# A helical minibinder against the trifolitoxin immunity protein

On the trifolitoxin immunity protein from Nocardia, the binder covered a surface of loops and helices that displayed tryptophans, threonines and scattered charges. The binder was a helical chain of 90 residues. All structures and binding effects described here were computed, and none was measured in a laboratory.

Target sequence: MTPSEGRRIVVDGDRVIRPRAGAFVHDLLDYFAEIEWCGAPRLLATTEDRETLTHISGYTDPPTLTDAALIAAARLVREFHDATAGHPLSGTDEVVCHNDLAPKNTVYRDDAHPIAFIDWDWAAPGRRIDDLAHMCWQFLNLGPTVTDTHEAGRQMGLICAAYGIAIEPPELIDRILWWQDRCVRGIESDAAQTTVGVPDWIRRASGWVVEARGVLAGAMWEYSHQ

Starting binder: SEITDMLEYIIYQVEEGASEDAIIELIEILLSNSDDDDWLAELFADDRFYKLVHLAAARGFNRAKDRLVNAQRRFMRRVSDEYFYRRRYR

Predicted complex (target, then binder):
């Protein structure tokens, strides 16, 4: 079987057929179904190398995100974090993290309202801040295309407030940098990787975050103390 | 390089007072090789691309800014998906 055949995702009406995730992810999806949490696909069937999930109708990766959309996404994250806090799936960690929160992995409906997350393949026990940092990086596109750094920092504060957590701005920013470094090291450790320029773009985003740190932290602080 | 020359020309046109519609036409030419990953990788590695993004924002050219930002984000999404697929199957 060629690699492209193994990566094929097929949408067939109300079903998605895709490469098989691991046992942990299947246990997590079964748990979400058991508690009737609607923010993830349902696991319908597995084969040796494939899985069939429910298709959550909507669209992904809208070109812009409003404050209302960010708030709703943050609340959706809080829901599954709380559902997994103290559950055996989280092991000795705070919660189960999605670990790939991004607009491309979020299903939206009318008025860009987020209703679910997809692509749980990287889900693992972790800390609440891990998902929030990844969310901030990806939903706010933190990097050199940001033209209003103070507004980005305000939206970081808004995300944390909507989630309902008090995180010191330097801690969140350090965790964003941690994610970016982890991604670069992961890509570069795969020496046969032919992905064009991705480590360099992540490094550019990290450089931007370092230079923007003071403005980001200040704007987050202002949001929390208004 | 050709990309550098195009970026410098577009920046010059903004600085000389070209309309947003005229700038968008130039941006569409710049992005016309959107299926060419080598072209896009070179484009998004050039500091002048980001200078143009910020210049467009400063001039209130929000459609031009959004076109540039969305092109960069779509490219990053495409190449990142290829990377994450390989990680999932390690």
């Amino acid at each position: 079987m060629t690699p492209s055949e193994g990566r094929r995702i097929v949408v067939d009406g109300d079903r998605v057929i895709r490469p098989r995730a691991g046992a942990f992810v299947h246990d997590l999806l079964d748990y979400f179904a058991e508690i009737e949490w609607c923010g993830a696909p349902r696991l319908l069937a597995t084969t040796e190398d494939r899985e069939t999930l429910t298709h959550i109708s909507g669209y992904t990766d809208p070109p812009t995100l409003t404050d209302a959309a960010l708030i709703a996404a943050a609340r959706l994250v809080r829901e599954f974090h709380d559902a997994t806090a103290g559950h055996p799936l989280s092991g000795t960690d705070e919660v189960v993290c999605h670990n790939d929160l991004a607009p491309k992995n979020t299903v939206y409906r009318d008025d860009a309202h987020p209703i679910a997350f997809i692509d749980w393949d990287w889900a693992a026990p972790g800390r609440r801040i891990d998902d929030l940092a990844h969310m901030c990086w990806q939903f706010l596109n933190l990097g050199p295309t940001v033209t209003d750094t103070h507004e980005a920092g305000r939206q970081m504060g808004l995300i944390c407030a909507a989630y309902g957590i008090a995180i010191e701005p330097p801690e969140l920013i350090d965790r964003i940098l941690w994610w970016q470094d982890r991604c670069v090291r992961g890509i570069e450790s795969d020496a046969a990787q032919t992905t064009v320029g991705v480590p360099d773009w992540i490094r550019r985003a990290s450089g931007w975050v370092v230079e923007a740190r003071g403005v980001l932290a200040g704007a987050m602080w202002e949001y929390s103390h208004q | 390089s050709e990309i550098t020359d195009m970026l410098e020309y577009i920046i010059y046109q903004v600085e000389e007072g070209a309309s947003e519609d005229a700038i968008i036409e130039l941006i569409e030419i710049l992005l016309s090789n959107s299926d060419d990953d080598d072209w896009l990788a070179e484009l998004f590695a050039d500091d002048r691309f980001y200078k143009l993004v910020h210049l467009a924002a400063a001039r209130g050219f929000n459609r031009a800014k959004d076109r540039l930002v969305n092109a960069q984000r779509r490219f990053m999404r495409r190449v990142s998906d290829e990377y994450f697929y390989r990680r999932r199957y390690r």

Binder helix 3 lay against target W201, helix 4 met the target's P144 to T147 loop, and the long helix 5 ran past target K104 toward W122. Each variant carried substitutions in the binder and was compared with the parent, the best design up to that point.

## Polar and aromatic contacts of helices 4 and 5

The first variant combined H54T, R73F and Y85V and was predicted to be severely damaging. No reliable binding arrangement emerged. In the parent, H54 had hydrogen-bonded to the backbone of target P144, R73 had paired with target D61, and Y85 had bonded to the backbone of target P3 and R7. Shorter or nonpolar replacements probably could not reproduce these bonds, though no single loss could be blamed.

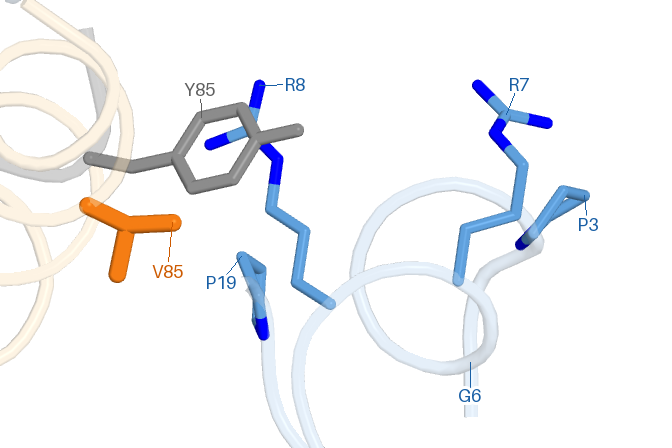
Y85V is shown with target P3, R7 and P19, with the old side chain gray, the new one orange and target residues blue. Dashes in these pictures mark polar contacts in a single prediction; the text goes by what most predictions agree on, which may be fewer bonds.

D38E, V69L, D81H and E82Y together were expected to reduce affinity sharply. L69 still rested on target T145, and neither E38 nor Y82 held a lasting contact. H81, however, gave up the aspartate's salt bridge to target K104, while binder R88 and Y89 lost their packing against target D121 and P19. The missing charge pair may have loosened this end of the helix.

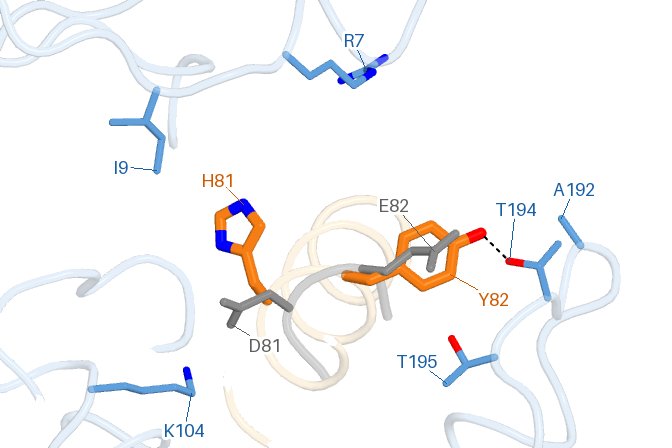
E82Y and D81H are shown with target R7, I9, K104, T194 and T195.

A variant with D37H, N70L and Q72M was predicted to be tolerated, and the parent was kept. H37 made no stable contact. L70 settled against target P63, but M72 only grazed target T145, where glutamine had packed. Binder R73 and R74 gained backbone hydrogen bonds as R90 lost its salt bridge to target D190, so gains and losses may have balanced.

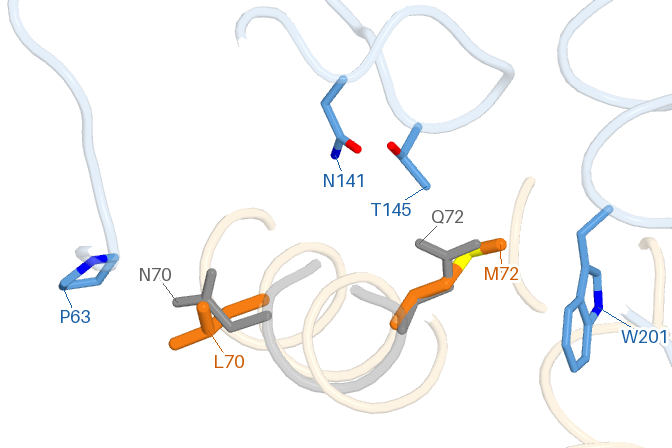
Q72M and N70L are shown with target P63, N141, T145 and W201.

The calculation strongly disfavored V53H, F84D and Y89F, and could not place the binder with confidence. V53 had lain lightly against target T145 and T147, and Y89 against target P19. F84 had brushed target D100, K104 and W122, so an aspartate there might have been repelled by D100 and poorly suited to the tryptophan ring.

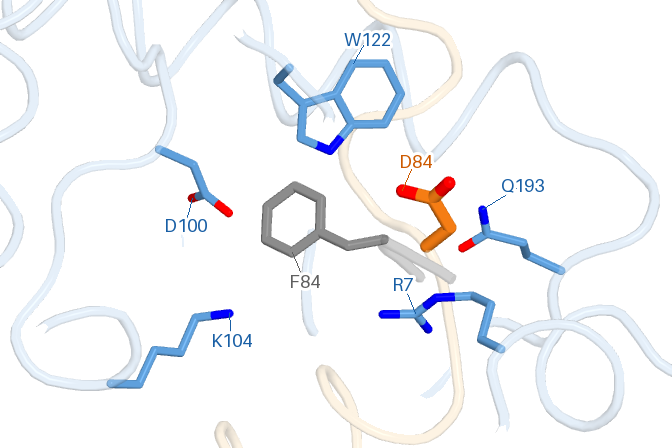
F84D is shown with target D100, K104 and W122.

## The target helix bearing W201 and its surroundings

The pair A41I and A57L was computed to be highly unfavorable. I41 left target W201 and only skimmed V196 and G197, while L57 stayed on target T147. The binder shifted, and its R73 and R90 lost their salt bridges. Added bulk at one or both alanine sites may have displaced it.

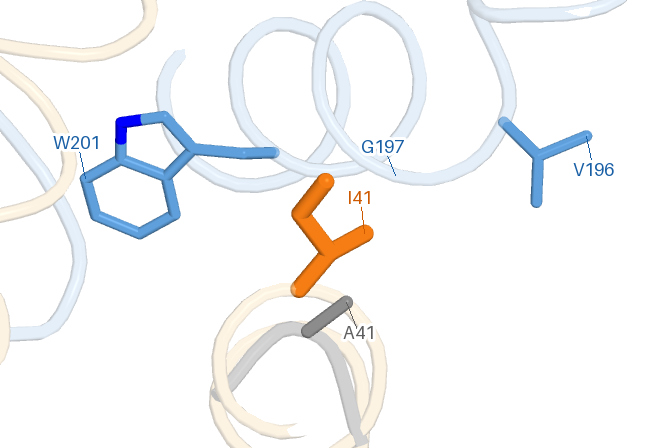
A41I is shown with target V196, G197 and W201.

K65R, Y83L, R87Q and R90L were expected to leave affinity about unchanged and were not retained. R65 leaned more fully on target T147. L83 lost the tyrosine's hydrogen bond but remained against target I187 and reached V198. Q87 traded contact with target W122 for a bond to the G186 backbone, and L90 gave up the salt bridge to target D190, which thus appeared dispensable.

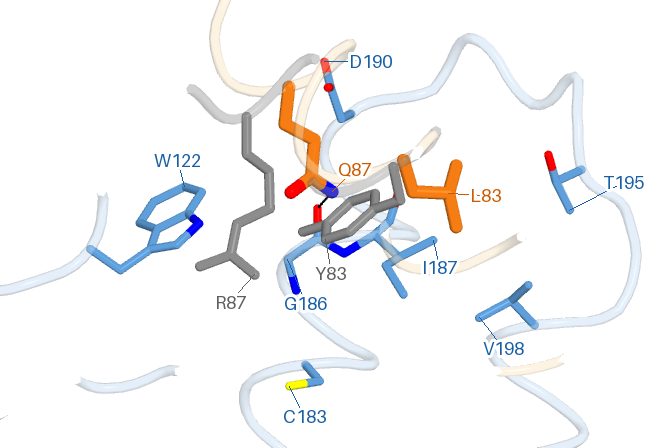
Y83L and R87Q are shown with target W122, G186, I187, D190 and V198.

The combination of A41E, N70D and E82Y was neutral in the calculation, so the parent stood. E41 moved from target W201 to V196 and G197, bonding to the latter's backbone. D70 made no lasting contact, and Y82 lay against target T194. Evidently position 41 could accept a larger residue, and E82Y was not necessarily harmful.

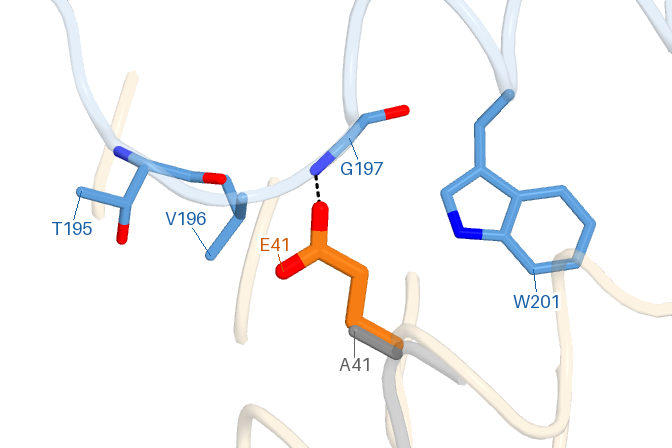
A41E is shown with target V196, G197 and W201.

N62E, D66N, R77Q and V79L were predicted to be advantageous, and this variant became the parent. E62 stayed clear of the target, and N66 just reached target T64. Q77 lost the arginine's salt bridge to target D61 but stayed against K104, perhaps relieving repulsion between positive charges. L79 extended to target W201 while keeping V198, a plausible hydrophobic gain, and binder R74 bonded to the D61 backbone. The individual contributions were not separated.

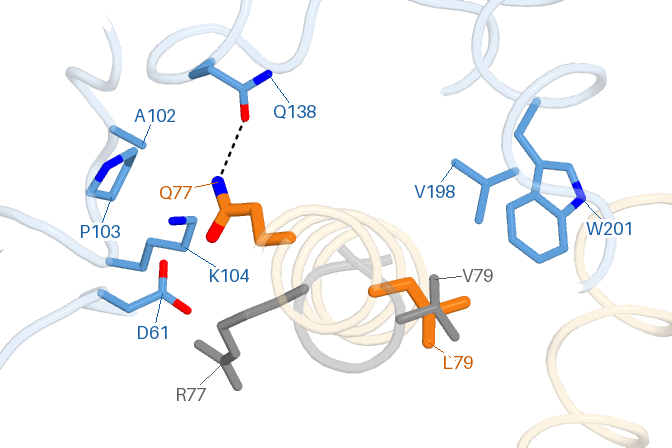
R77Q and V79L are shown with target D61, K104, V198 and W201.

## The patch around target W122 and G186

M76F, F84W and R87K were together expected to enhance affinity, and all were carried forward. Methionine had met target W201, whereas F76 also covered G197 and V198, although binder A41, F75 and L79 lost their packing with W201. W84 reached beyond target W122 to G186 and I187, and K87 hydrogen-bonded to the G186 backbone. Glycines leave backbone exposed, which probably suited the broad, flat rings.

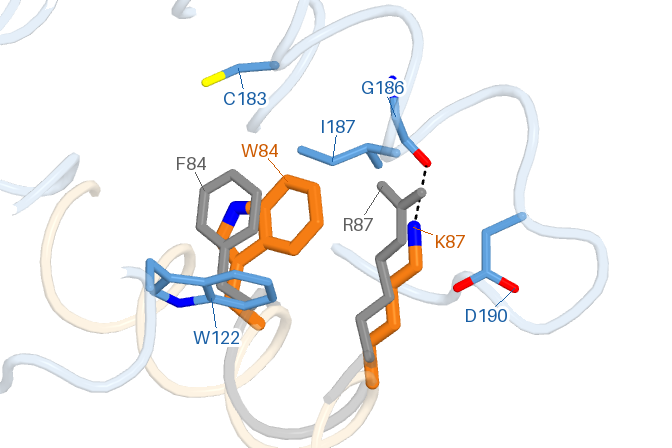
F84W and R87K are shown with target W122, G186 and I187.

Introducing Y85K, R86Q and R88I was computed to be unfavorable. K85 replaced a hydrogen bond to target D119 with a salt bridge, but came near the like-charged target R18. Q86 lost the arginine's light contact with target T194 and T195. I88 kept target W122 but could not hydrogen-bond to the D121 backbone. Repulsion and lost bonding may have outweighed the new charge pair.

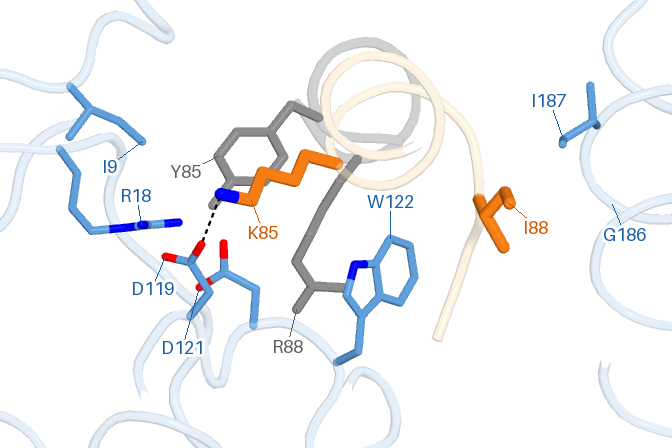
Y85K and R88I are shown with target R18, D119, D121 and W122.

## Contacts from target D200 to W122

A45W, N66S and Q72N were predicted to be tolerated but were not adopted. W45 added contact with target D200 and preserved the backbone hydrogen bond to R204. S66 remained peripheral, and N72 turned a glancing contact with target W201 into a hydrogen bond. The contacts did not explain the absence of a gain.

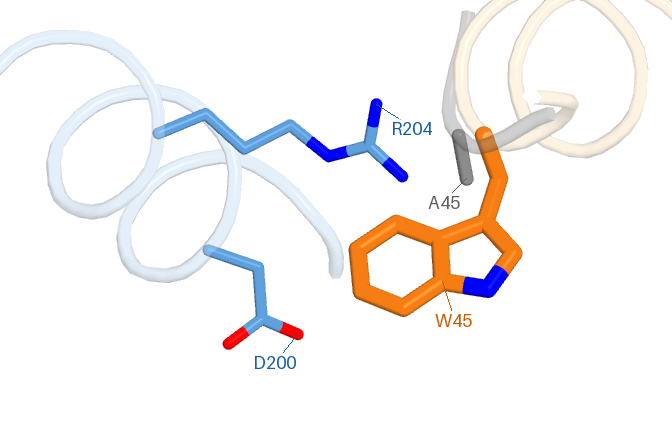
A45W is shown with target D200 and R204.

L40N, accompanied by the reversions F76M, Q77R and K87R, was predicted to be very damaging. Position 40 stayed off the target, and R87 kept the bond to target G186. M76 no longer covered target G197 and V198. R77 regained its salt bridge to target D61, but binder N70 and R74 lost their bonds to that loop's backbone. These losses offered one explanation, although replacing leucine with asparagine might also have weakened the binder's fold.

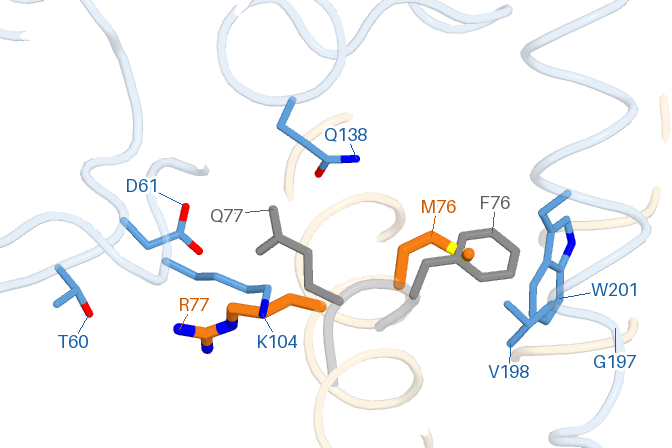
Q77R and F76M are shown with target D61, K104, G197, V198 and W201.

The variant with D5A and W84F was disfavored by the calculation. Position 5, in helix 1, had no lasting target contact in either form. F84 kept target W122 but lost G186 and I187, which pointed to the smaller ring as the likely cause.

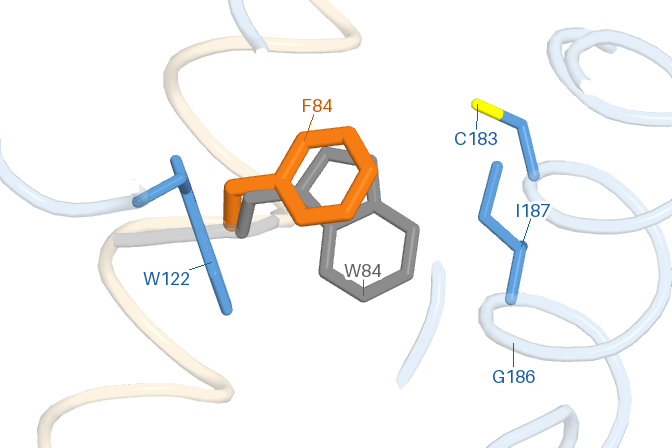
W84F is shown with target W122, G186 and I187.

N66T, D81E and Y89L were expected to reduce affinity. T66 stayed at the margin, and L89 lost the tyrosine's faint contact with target R7. E81 preserved the salt bridge to target K104, but its longer side chain approached target D119, possibly introducing repulsion.

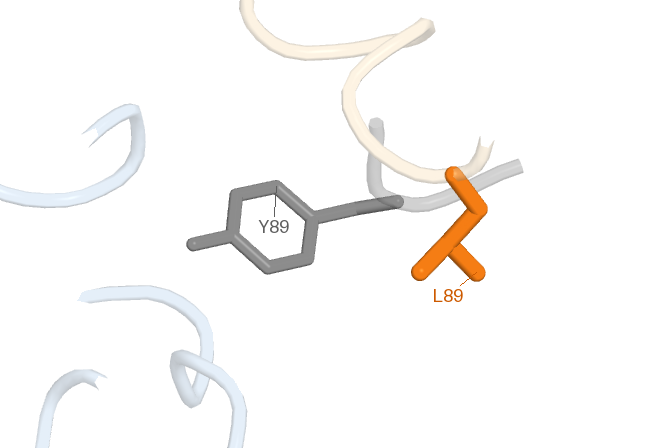
Y89L is shown with the old binder laid onto the new pose and no target residue near enough to draw.

## Helix 3 and the face of target W201

A45L with V69A was computed to be favorable and became the new parent. L45 kept the backbone bond to target R204 and added packing against D200 and W201, while A69 still met target T145. Farther along, binder Y83 reached target T194 and R86 bonded to Q193. Leucine plausibly filled space beside the tryptophan, though the smaller residue at 69 may also have helped.

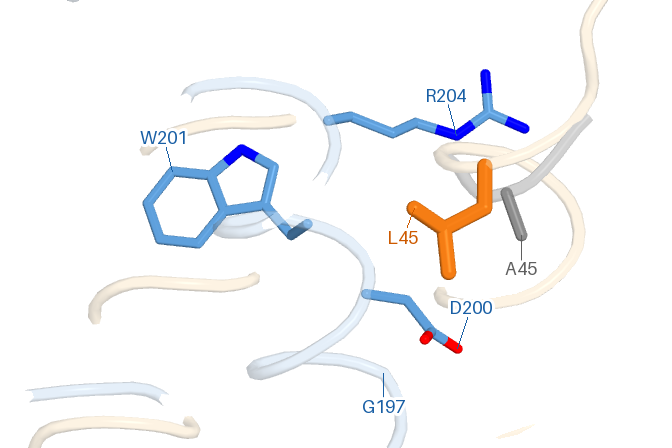
A45L is shown with target D200, W201 and R204.

L45E and F76I were predicted to be damaging. E45 still touched target W201 but lost D200 and the bond to R204, perhaps repelled by the aspartate. I76, like methionine before it, met target W201 without covering G197 and V198. Binder A41, F44 and F75 moved onto W201, apparently without offsetting these losses or those at binder Q72, L79 and S80.

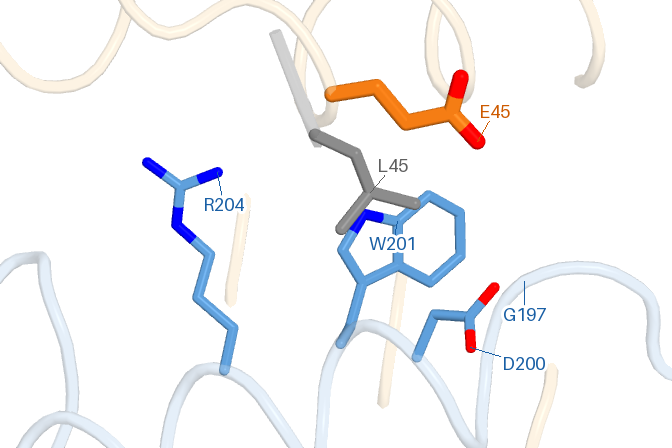
L45E is shown with target D200, W201 and R204.

## The complete interface

The best design was the A45L and V69A variant, which also carried N62E, D66N, M76F, R77Q, V79L, F84W and R87K. The calculation favored it greatly over the starting binder and modelled its interface with confidence.

Final binder: SEITDMLEYIIYQVEEGASEDAIIELIEILLSNSDDDDWLAELFLDDRFYKLVHLAAARGFERAKNRLANAQRRFFQRLSDEYWYRKRYR

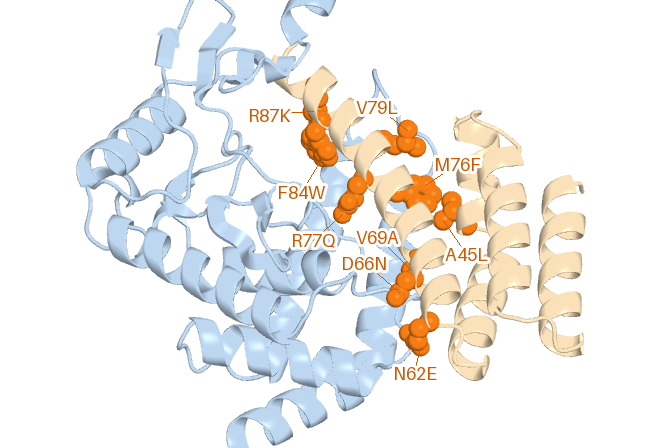
The final complex is shown with the target pale blue, the binder pale orange and side chains that differ from the start as orange spheres.

The predictions favored broad hydrophobic coverage of the target's tryptophan patches. On the binder, this meant phenylalanine at 76 across target G197, V198 and W201, leucine at 45 beside W201, and tryptophan at 84 across W122, G186 and I187. Leucine at 79 and small residues at 57 and 69 accompanied them.

Around these, the favored polar contacts were binder D47 with target R204, H54 with the P144 backbone, R73 and R74 with D61, Q77 and D81 with K104, K87 with the G186 backbone, and R88 with D121. Most were tested only in groups, and D47 and R74 were never varied. The predictions argued against shrinking the rings at 76 and 84, placing acids at 45 or 84, and adding charges near like charges on the target, even where a salt bridge came with them.